# Antibody substitutions against the phosphocarrier protein HPr

The target was HPr from Paenibacillus, a small phosphocarrier protein of the bacterial sugar phosphotransferase system. The binder was an antibody Fv.

Target sequence: MISKQIELRNEGGLHARPATFFAETAAKFEAAVTVTFKEKQVDGKRVIGLMRLGAKQGDVVTVTADGADEAAAMDSLESFLNRIDA

Starting Fv: VH: EVQLQQSGPGLVKPSQTLSLTCAISGDSVNNSFSVWNWIRQSPSRGLEWLGRTFYNGDQFNDYAVSVKSRITINPDTSKNQFSLQLNSVTPEDTAVYYCARAFLDPEDLNDDGGLDVWGQGTMVTVSS VL: QAVVTQPASVSGSPGQSITISCTGTSSDLGYYSYVSWYQQHPGKAPKLIIYENSKRPSGISYRFSGSKSGNTASLTISGLQAEDEANYYCSSVNFLLSFGGGTKVTVL

Predicted complex (target, then binder):
């Protein structure tokens, strides 16, 4: 299990298009992906859950990946959150 | 019991702004387990989701791609209501407009509870 | 824009079962999407009858059941009754909400 705190750099935070890309990226991996913000925890592979977190640009979320490909999942998700296209 | 009461004009001229209001009783527009939606229905296109607004530590709005450039949905916590503004209307915007609530399961934040409460509908005709 | 497809009409006799399908792509109606079903009688607002693929709200008859497999959701109405004659709409949500085109159910 890998867990990291990541600041949302993208303009949309974890909402709308960024939430969709995050969920689609997470869904490519076998590892379970969860995202936590202000004591709320959601499935990182489901767009609806990500949007309900209410995390916006500048907020810090905790991303957890747990599974055989957890390292690859975390690298991909962190890279996305740090360099999302405007 | 949650109820939604719609108000607004039924006739709008082309190029003008359509404005509707949905008053909420039995719930709060800023309830974090509720999502406030506008939907329209025409004989040719059936039901069409237009957008939503919801509060979860901040206010969020999402709009259908087809109307995103022309639509605004605003909550009003002091009046416990939310509004629809659709700019630059054409006769193709003629429809019955509904407001509706989606109730989100507090025990599973990944769930969408569907549109469980609907307003009565407002027929809006766009004509000169 | 998500597109989900329903048959235009389905008919059945009183007491029989009918099934209405709702089909989309994996992005519109895949594993991570939720499906709801709505019943609408003429002149009335839609009424939620199934949410989250298969759950019934309080007050909805057990004659209505929903399921989802692959990219297809299904609404089954068992013990068909005259009052079931209405239009039925599916909706799907992954990010944005989309409605199907509706299915007119006729009770023969």
């Amino acid at each position: 299990m890998i867990s990291k705190q990541i600041e949302l750099r993208n303009e949309g935070g974890l909402h709308a298009r960024p939430a969709t890309f995050f969920a689609e990226t997470a869904a490519k991996f076998e590892a379970a992906v969860t995202v936590t913000f202000k004591e709320k925890q959601v499935d990182g592979k489901r767009v609806i859950g990500l949007m309900r977190l209410g995390a916006k640009q500048g907020d810090v979320v905790t991303v957890t990946a747990d599974g055989a490909d957890e390292a690859a999942a975390m690298d991909s998700l962190e890279s996305f959150l740090n360099r999302i296209d405007a | 019991e949650v109820q939604l009461q719609q108000s607004g004009p039924g006739l709008v001229k082309p190029s003008q702004t359509l404005s509707l209001t949905c008053a909420i009783s039995g719930d709060s527009v800023n309830n974090s387990f509720s999502v406030w939606n506008w939907i329209r229905q025409s004989p040719s296109r059936g039901l069409e989701w237009l957008g939503r607004t919801f509060y979860n530590g901040d206010q969020f709005n999402d709009y259908a791609v087809s109307v995103k450039s022309r639509i605004t949905i605003n909550p009003d916590t002091s009046k416990n209501q939310f509004s629809l503004q659709l700019n630059s209307v054409t006769p193709e915007d003629t429809a019955v407009y509904y407001c509706a609530r989606a109730f989100l399961d507090p025990e599973d934040l990944n769930d969408d509870g569907g549109l469980d409460v609907w307003g009565q509908g407002t027929m809006v005709t766009v004509s000169s | 824009q998500a597109v989900v497809t329903q048959p235009a009409s389905v008919s059945g006799s009183p007491g029989q079962s009918i099934t209405i399908s709702c089909t989309g792509t994996s992005s519109d109606l895949g594993y991570y999407s939720y499906v709801s079903w709505y019943q609408q009688h003429p002149g009335k607002a839609p009424k939620l009858i199934i949410y989250e693929n298969s759950k019934r709200p309080s007050g909805i008859s057990y004659r209505f059941s929903g399921s989802k497999s692959g990219n297809t959701a299904s609404l089954t109405i068992s013990g068909l009754q005259a009052e079931d004659e209405a239009n039925y709409y599916c909706s799907s949500v992954n990010f944005l909400l989309s409605f199907g085109g509706g299915t007119k159910v006729t009770v023969l």

The site on HPr took in helical residues from Ala16 to Ala27 and from Val47 to Leu53, a strand from Lys40 to Asp43, and the loop residues His15, Lys45 and Arg46. Numbering runs sequentially along each chain, and antibody residues are marked VH or VL.

All structures and binding outcomes here were predicted by computer, not measured. Each step was built on the best design so far, called the reference, and compared with it.

## Step 1: VH Asp108 to Leu

The starting Fv had no reliable pose, so VH Asp108, in CDR-H3, had no assignable partner. Replacing it with leucine was predicted to be damaging. The variant could not be placed reliably either, leaving the cost of trading a charge for a hydrophobic group unexplained.

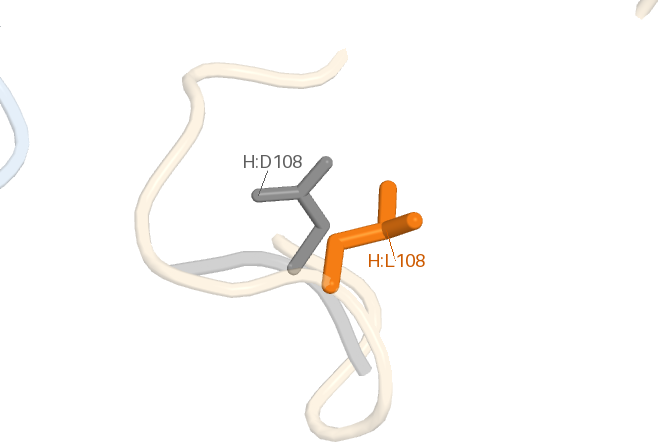
VH Asp108 to Leu, with old side chains gray, new ones orange and target residues blue in these close-ups, though none of the target is near enough to appear here. The close-ups each come from a single predicted structure, whose polar contacts are dashed; some don't hold up in repeat predictions, and the text doesn't count them.

## Step 2: VH Asp105 to Thr and VH Leu109 to Glu

Neither of these CDR-H3 residues had known contacts. The pair ranked lower and was dropped. It moved a negative charge along the loop and removed a hydrophobic side chain, but with the pose still uncertain, neither change could be singled out.

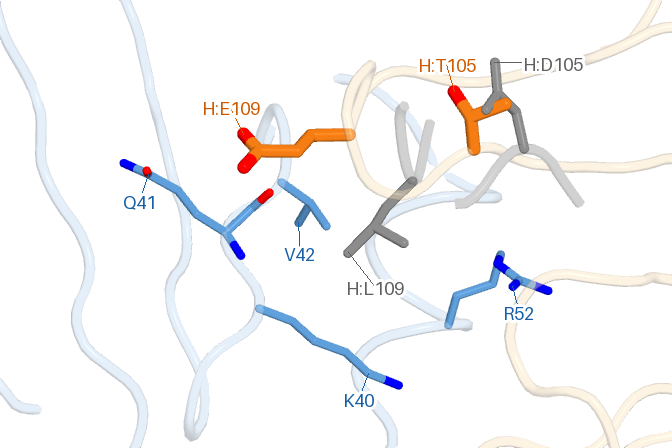
VH Asp105 to Thr and VH Leu109 to Glu, with target Lys40, Gln41, Val42 and Arg52.

## Step 3: VH Phe60 to Tyr and VL Ser33 to Asn

These positions, in CDR-H2 and CDR-L1 respectively, also lacked defined partners. The substitutions were predicted to be tolerated, with no real gain, so the reference stayed. Both were chemically mild, and no dependable pose emerged.

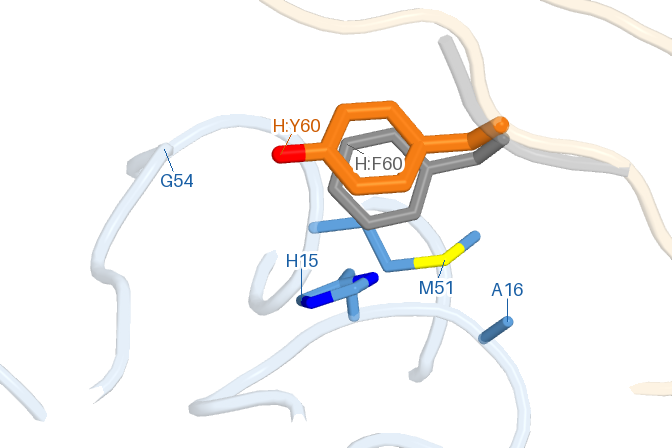
VH Phe60 to Tyr, with the old binder overlaid on the new pose, near target His15, Ala16, Met51 and Gly54.

## Step 4: VH Asn110 to Phe

What VH Asn110 touched from CDR-H3 was unknown. Phenylalanine there was expected to hurt and was not kept. It replaced a hydrogen-bonding amide with a bulky ring, though the binding geometry remained too uncertain to show a cause.

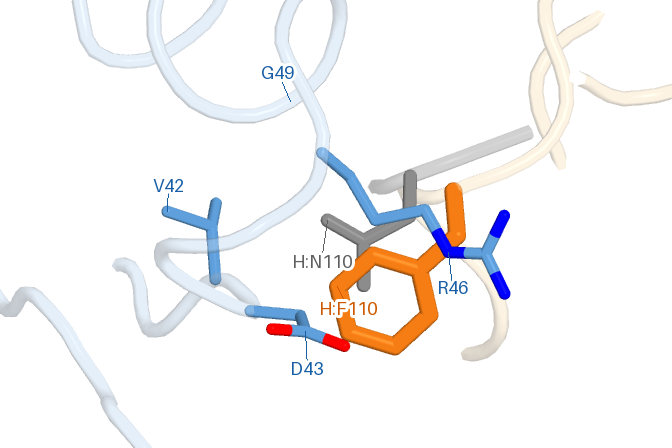
VH Asn110 to Phe, with target Val42, Asp43, Arg46 and Gly49.

## Step 5: VH Asp58 to Tyr and VH Asn110 to Phe

This step combined the same phenylalanine with a tyrosine in CDR-H2, where VH Asp58 had no established contact. The design ranked lower, again without a trustworthy pose. Since VH Phe110 had been unfavorable alone, little could be concluded about the tyrosine.

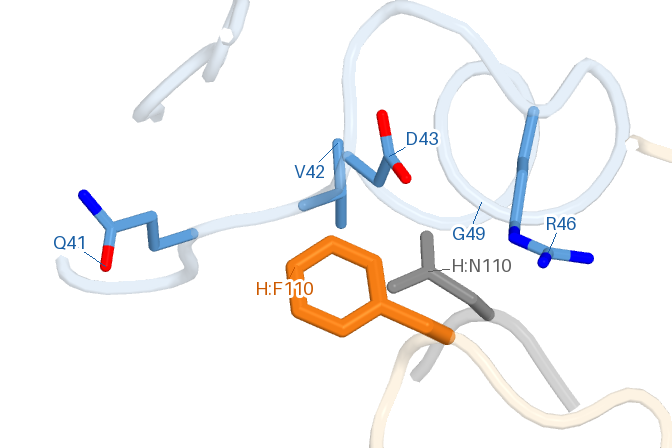
VH Asn110 to Phe, with target Gln41, Val42, Asp43, Arg46 and Gly49.

## Step 6: VH Leu104 to Ile and VH Asp105 to Trp

Both original residues lay in CDR-H3, with their partners unresolved. The predicted outcome was essentially unchanged, and the pair was set aside. Even a large aromatic in place of an acid failed to settle the Fv on the target.

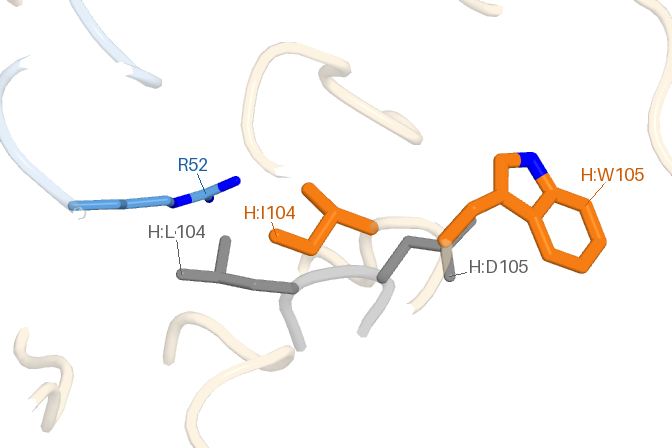
VH Leu104 to Ile and VH Asp105 to Trp, with target Arg52.

## Step 7: VH Asn110 to Ala

VH Asn110, still without assigned contacts, was cut back to alanine. This was predicted to be damaging, and the pose stayed unresolved. With both a larger and a smaller nonpolar residue faring worse, the amide itself may have mattered.

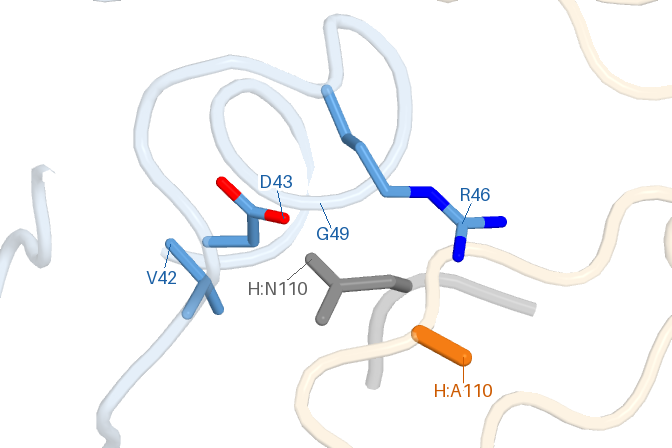
VH Asn110 to Ala, with target Val42, Asp43, Arg46 and Gly49.

## Step 8: VH Asn56 to Asp

No partner could be named for VH Asn56 in CDR-H2. The aspartate variant ranked below the reference. Aspartate kept the shape while adding charge and losing a hydrogen-bond donor, but there was no reliable pose to tell which mattered.

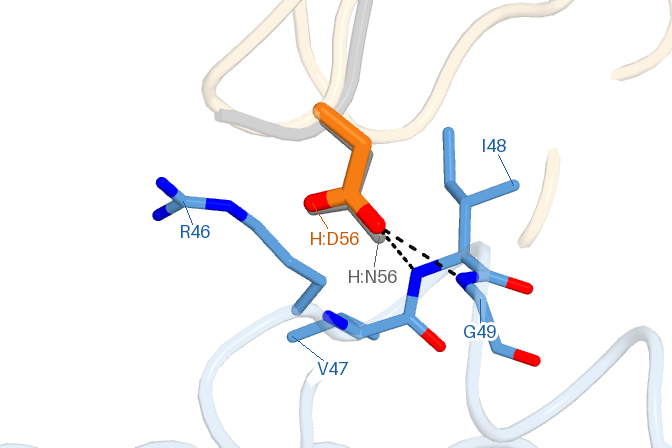
VH Asn56 to Asp, with the old binder overlaid on the new pose, near target Arg46, Val47, Ile48 and Gly49.

## Step 9: VH Asp108 to Thr

This time VH Asp108, its contacts still unknown, became a small polar residue. Threonine was expected to hurt, so the starting Fv remained the reference. The pose was again uncertain, but threonine and leucine both removed the charge, a possible common cause.

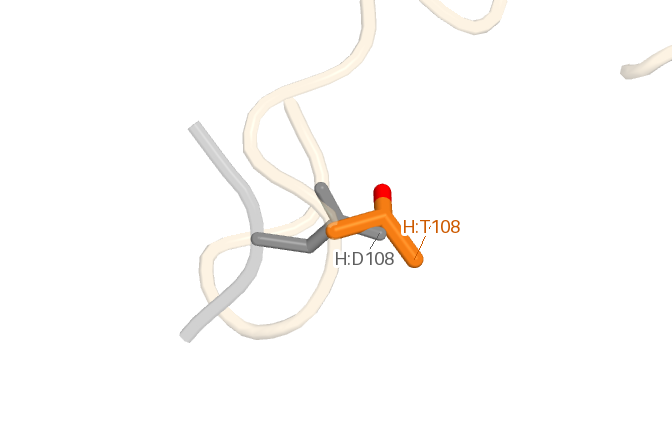
VH Asp108 to Thr, with no target residue near enough to draw.

## Step 10: VL Val93 to Leu

VL Val93 sat in CDR-L3 with no assignable contact. Leucine was predicted to be advantageous, and this design became the reference.

The Fv now had a credible pose, with VL Leu93 resting against target Ile48. The longer aliphatic side chain probably reached a hydrophobic surface that valine covered less well.

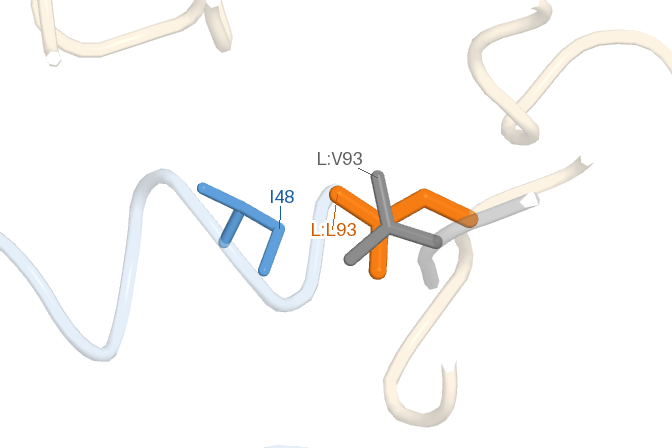
VL Val93 to Leu, with target Ile48.

## Step 11: VH Phe60 to Tyr

In the new reference, VH Phe60 lay against target His15. Tyrosine ranked about level and was not adopted. It kept the same contact, suggesting that the ring did the work and the hydroxyl added little.

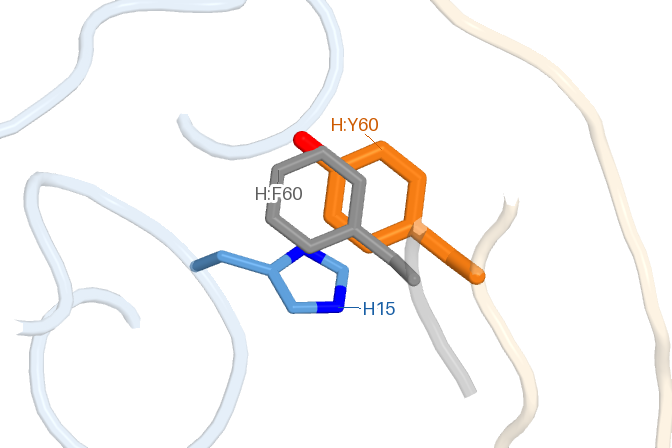
VH Phe60 to Tyr, with target His15.

## Step 12: VH Phe54 to Trp and VL Asn94 to Tyr

VH Phe54 in CDR-H2 also leaned on target His15, while VL Asn94 in CDR-L3 only grazed target Val47 and Ile48. With both replaced, the modelled interface improved greatly, and the pair was carried forward.

VH Trp54 packed against target Met51 and Arg52, and VL Tyr94 against target Glu24 and Val47. The backbone of VL Tyr32 gained a hydrogen bond to target Arg46. Meanwhile, VH Asp58 lost its packing with target Lys56, and VH Asp62 its hydrogen bond to target His15. The larger aromatics plausibly covered more nonpolar surface, including the aliphatic parts of charged side chains, but their separate contributions were not tested.

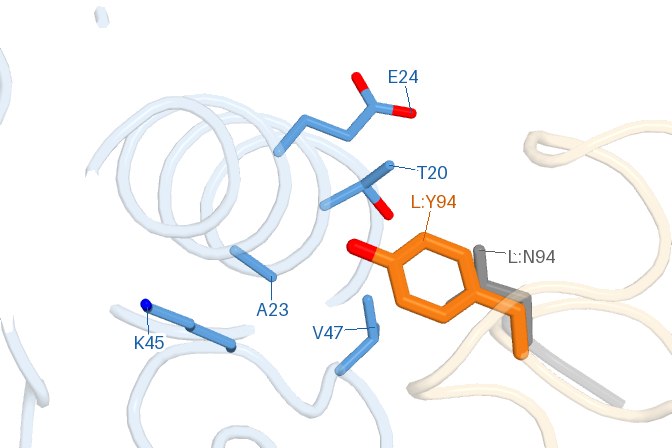
VL Asn94 to Tyr, with target Thr20, Ala23, Glu24, Lys45 and Val47.

## Step 13: VH Asp108 to Tyr

VH Asp108 now hydrogen-bonded through its backbone to target Arg52. Tyrosine ranked lower and was discarded.

That bond survived, so the contacts did not explain the loss. All three replacements tried here were uncharged, which suggested that the acid helped through longer-range attraction to this basic surface or by shaping the loop.

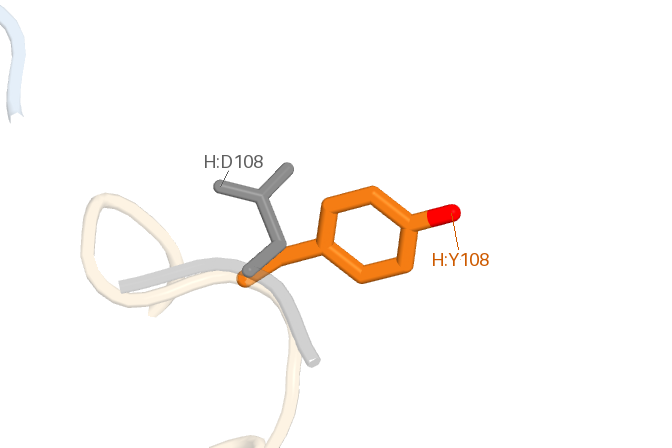
VH Asp108 to Tyr, with no target residue close enough to show.

## Step 14: VH Asp111 to Ser and VH Asp112 to Glu

In CDR-H3, VH Asp111 just brushed target Arg52, and VH Asp112 had no consistent contact. The pair was predicted to be advantageous and became the reference.

VH Ser111 remained marginal, but VH Glu112 formed a salt bridge with target Arg46, perhaps thanks to its extra methylene. The pose also shifted. VH Trp54 picked up target Ile48, VH Phe60 moved from target His15 to Val47, and VH Asp58 traded a salt bridge with target Lys56 for a hydrogen bond to His15. VH Asn56 lost a hydrogen bond to the target's Arg52 backbone. With so much moving, the gain could not be credited to the new salt bridge alone.

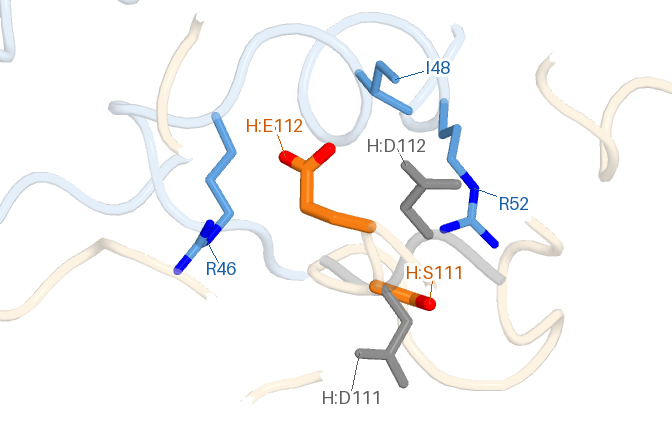
VH Asp111 to Ser and VH Asp112 to Glu, with target Arg46, Ile48 and Arg52.

## Step 15: VH Asn56 to Lys and VL Tyr32 to His

VH Asn56 hydrogen-bonded to the backbone of target Met51. VL Tyr32, in CDR-L1, packed against target Asp43 and Lys45, with its backbone bonded to Arg46. After these substitutions the modelled interface deteriorated sharply, and neither was kept.

VH Lys56 lay against target Arg52 without the Met51 bond, while VL His32 kept the Lys45 and Arg46 contacts but lost Asp43. The VH Glu112 salt bridge and VH Asp58 hydrogen bond disappeared. VH Phe60 slid from target Val47 back to His15, and VH Ser111 gained a backbone bond to target Arg52. Losing the amide, placing lysine beside arginine or shrinking the VL ring could each have contributed.

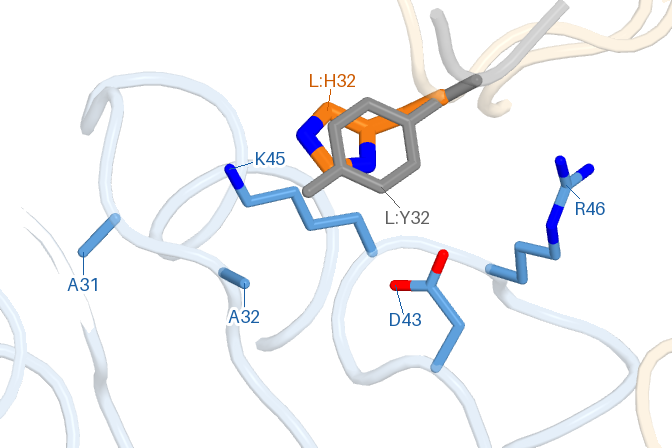
VL Tyr32 to His, with target Ala31, Ala32, Asp43, Lys45 and Arg46.

## Step 16: VH Asp58 to Glu and VH Phe60 to Tyr

VH Asp58 hydrogen-bonded to target His15, and VH Phe60 covered target Val47 and Met51. The pair was predicted to be tolerated but no better, so the reference stood.

VH Glu58 kept its bond, packed against target His15, Ala16 and Met51, and bonded to the Ala16 backbone. VH Tyr60 added target Ile48 to its contacts. However, VH Asn56 lost its bond to the target's Met51 backbone, which may have offset these additions.

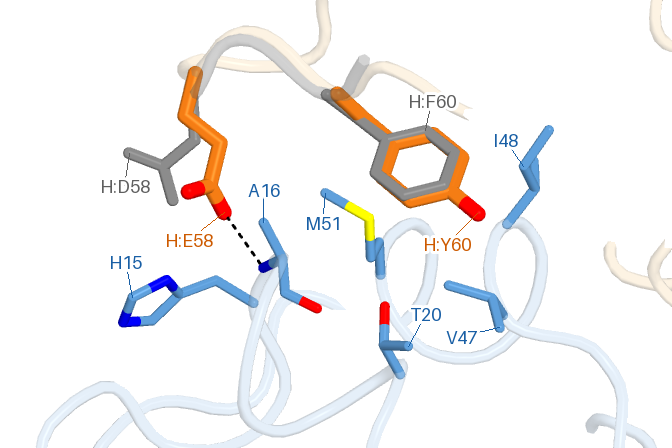
VH Asp58 to Glu and VH Phe60 to Tyr, with target His15, Ala16, Thr20, Val47, Ile48 and Met51.

## The final design and what HPr wanted

The best design came from step 14. It carried VL Val93 to Leu, VL Asn94 to Tyr, VH Phe54 to Trp, VH Asp111 to Ser and VH Asp112 to Glu. It ranked far higher than the start and had a confidently predicted interface.

Final Fv: VH: EVQLQQSGPGLVKPSQTLSLTCAISGDSVNNSFSVWNWIRQSPSRGLEWLGRTWYNGDQFNDYAVSVKSRITINPDTSKNQFSLQLNSVTPEDTAVYYCARAFLDPEDLNSEGGLDVWGQGTMVTVSS VL: QAVVTQPASVSGSPGQSITISCTGTSSDLGYYSYVSWYQQHPGKAPKLIIYENSKRPSGISYRFSGSKSGNTASLTISGLQAEDEANYYCSSLYFLLSFGGGTKVTVL

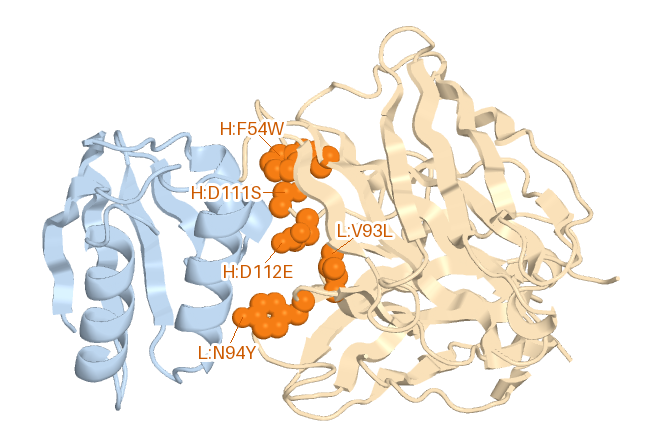
The final complex, with the target pale blue, the binder pale orange and side chains that differ from the start as orange spheres.

The predictions favored large nonpolar side chains over target Val47, Ile48 and Met51, supplied by VH Trp54, Phe60 and Leu104. VH Leu109 covered target Lys40, Val42, Arg52 and Leu53, while VL Phe95 spanned target Ala23, Glu24, Ala27 and Val47. VL Leu93 was favored too, although its Ile48 contact did not persist in the final pose.

Around that patch, the models favored acids and aromatics facing the basic residues. Target Arg46 paired with VH Glu112 and packed against VL Tyr34, and target Lys45 met VL Tyr32 and Tyr94. Target Arg52 bonded to the backbone of VH Asp105, Asp108 and Leu109. Small polar side chains completed the interface: VH Asp58 bonded to target His15, and VH Asn56 and Asn110 to the target backbone at Met51 and Asp43 respectively.

The predictions argued against neutralizing VH Asp108, making VH Asn110 nonpolar or putting a charge at VH Asn56, though much of that evidence came from uncertain poses or paired substitutions. At VH position 60, either phenylalanine or tyrosine was expected to serve.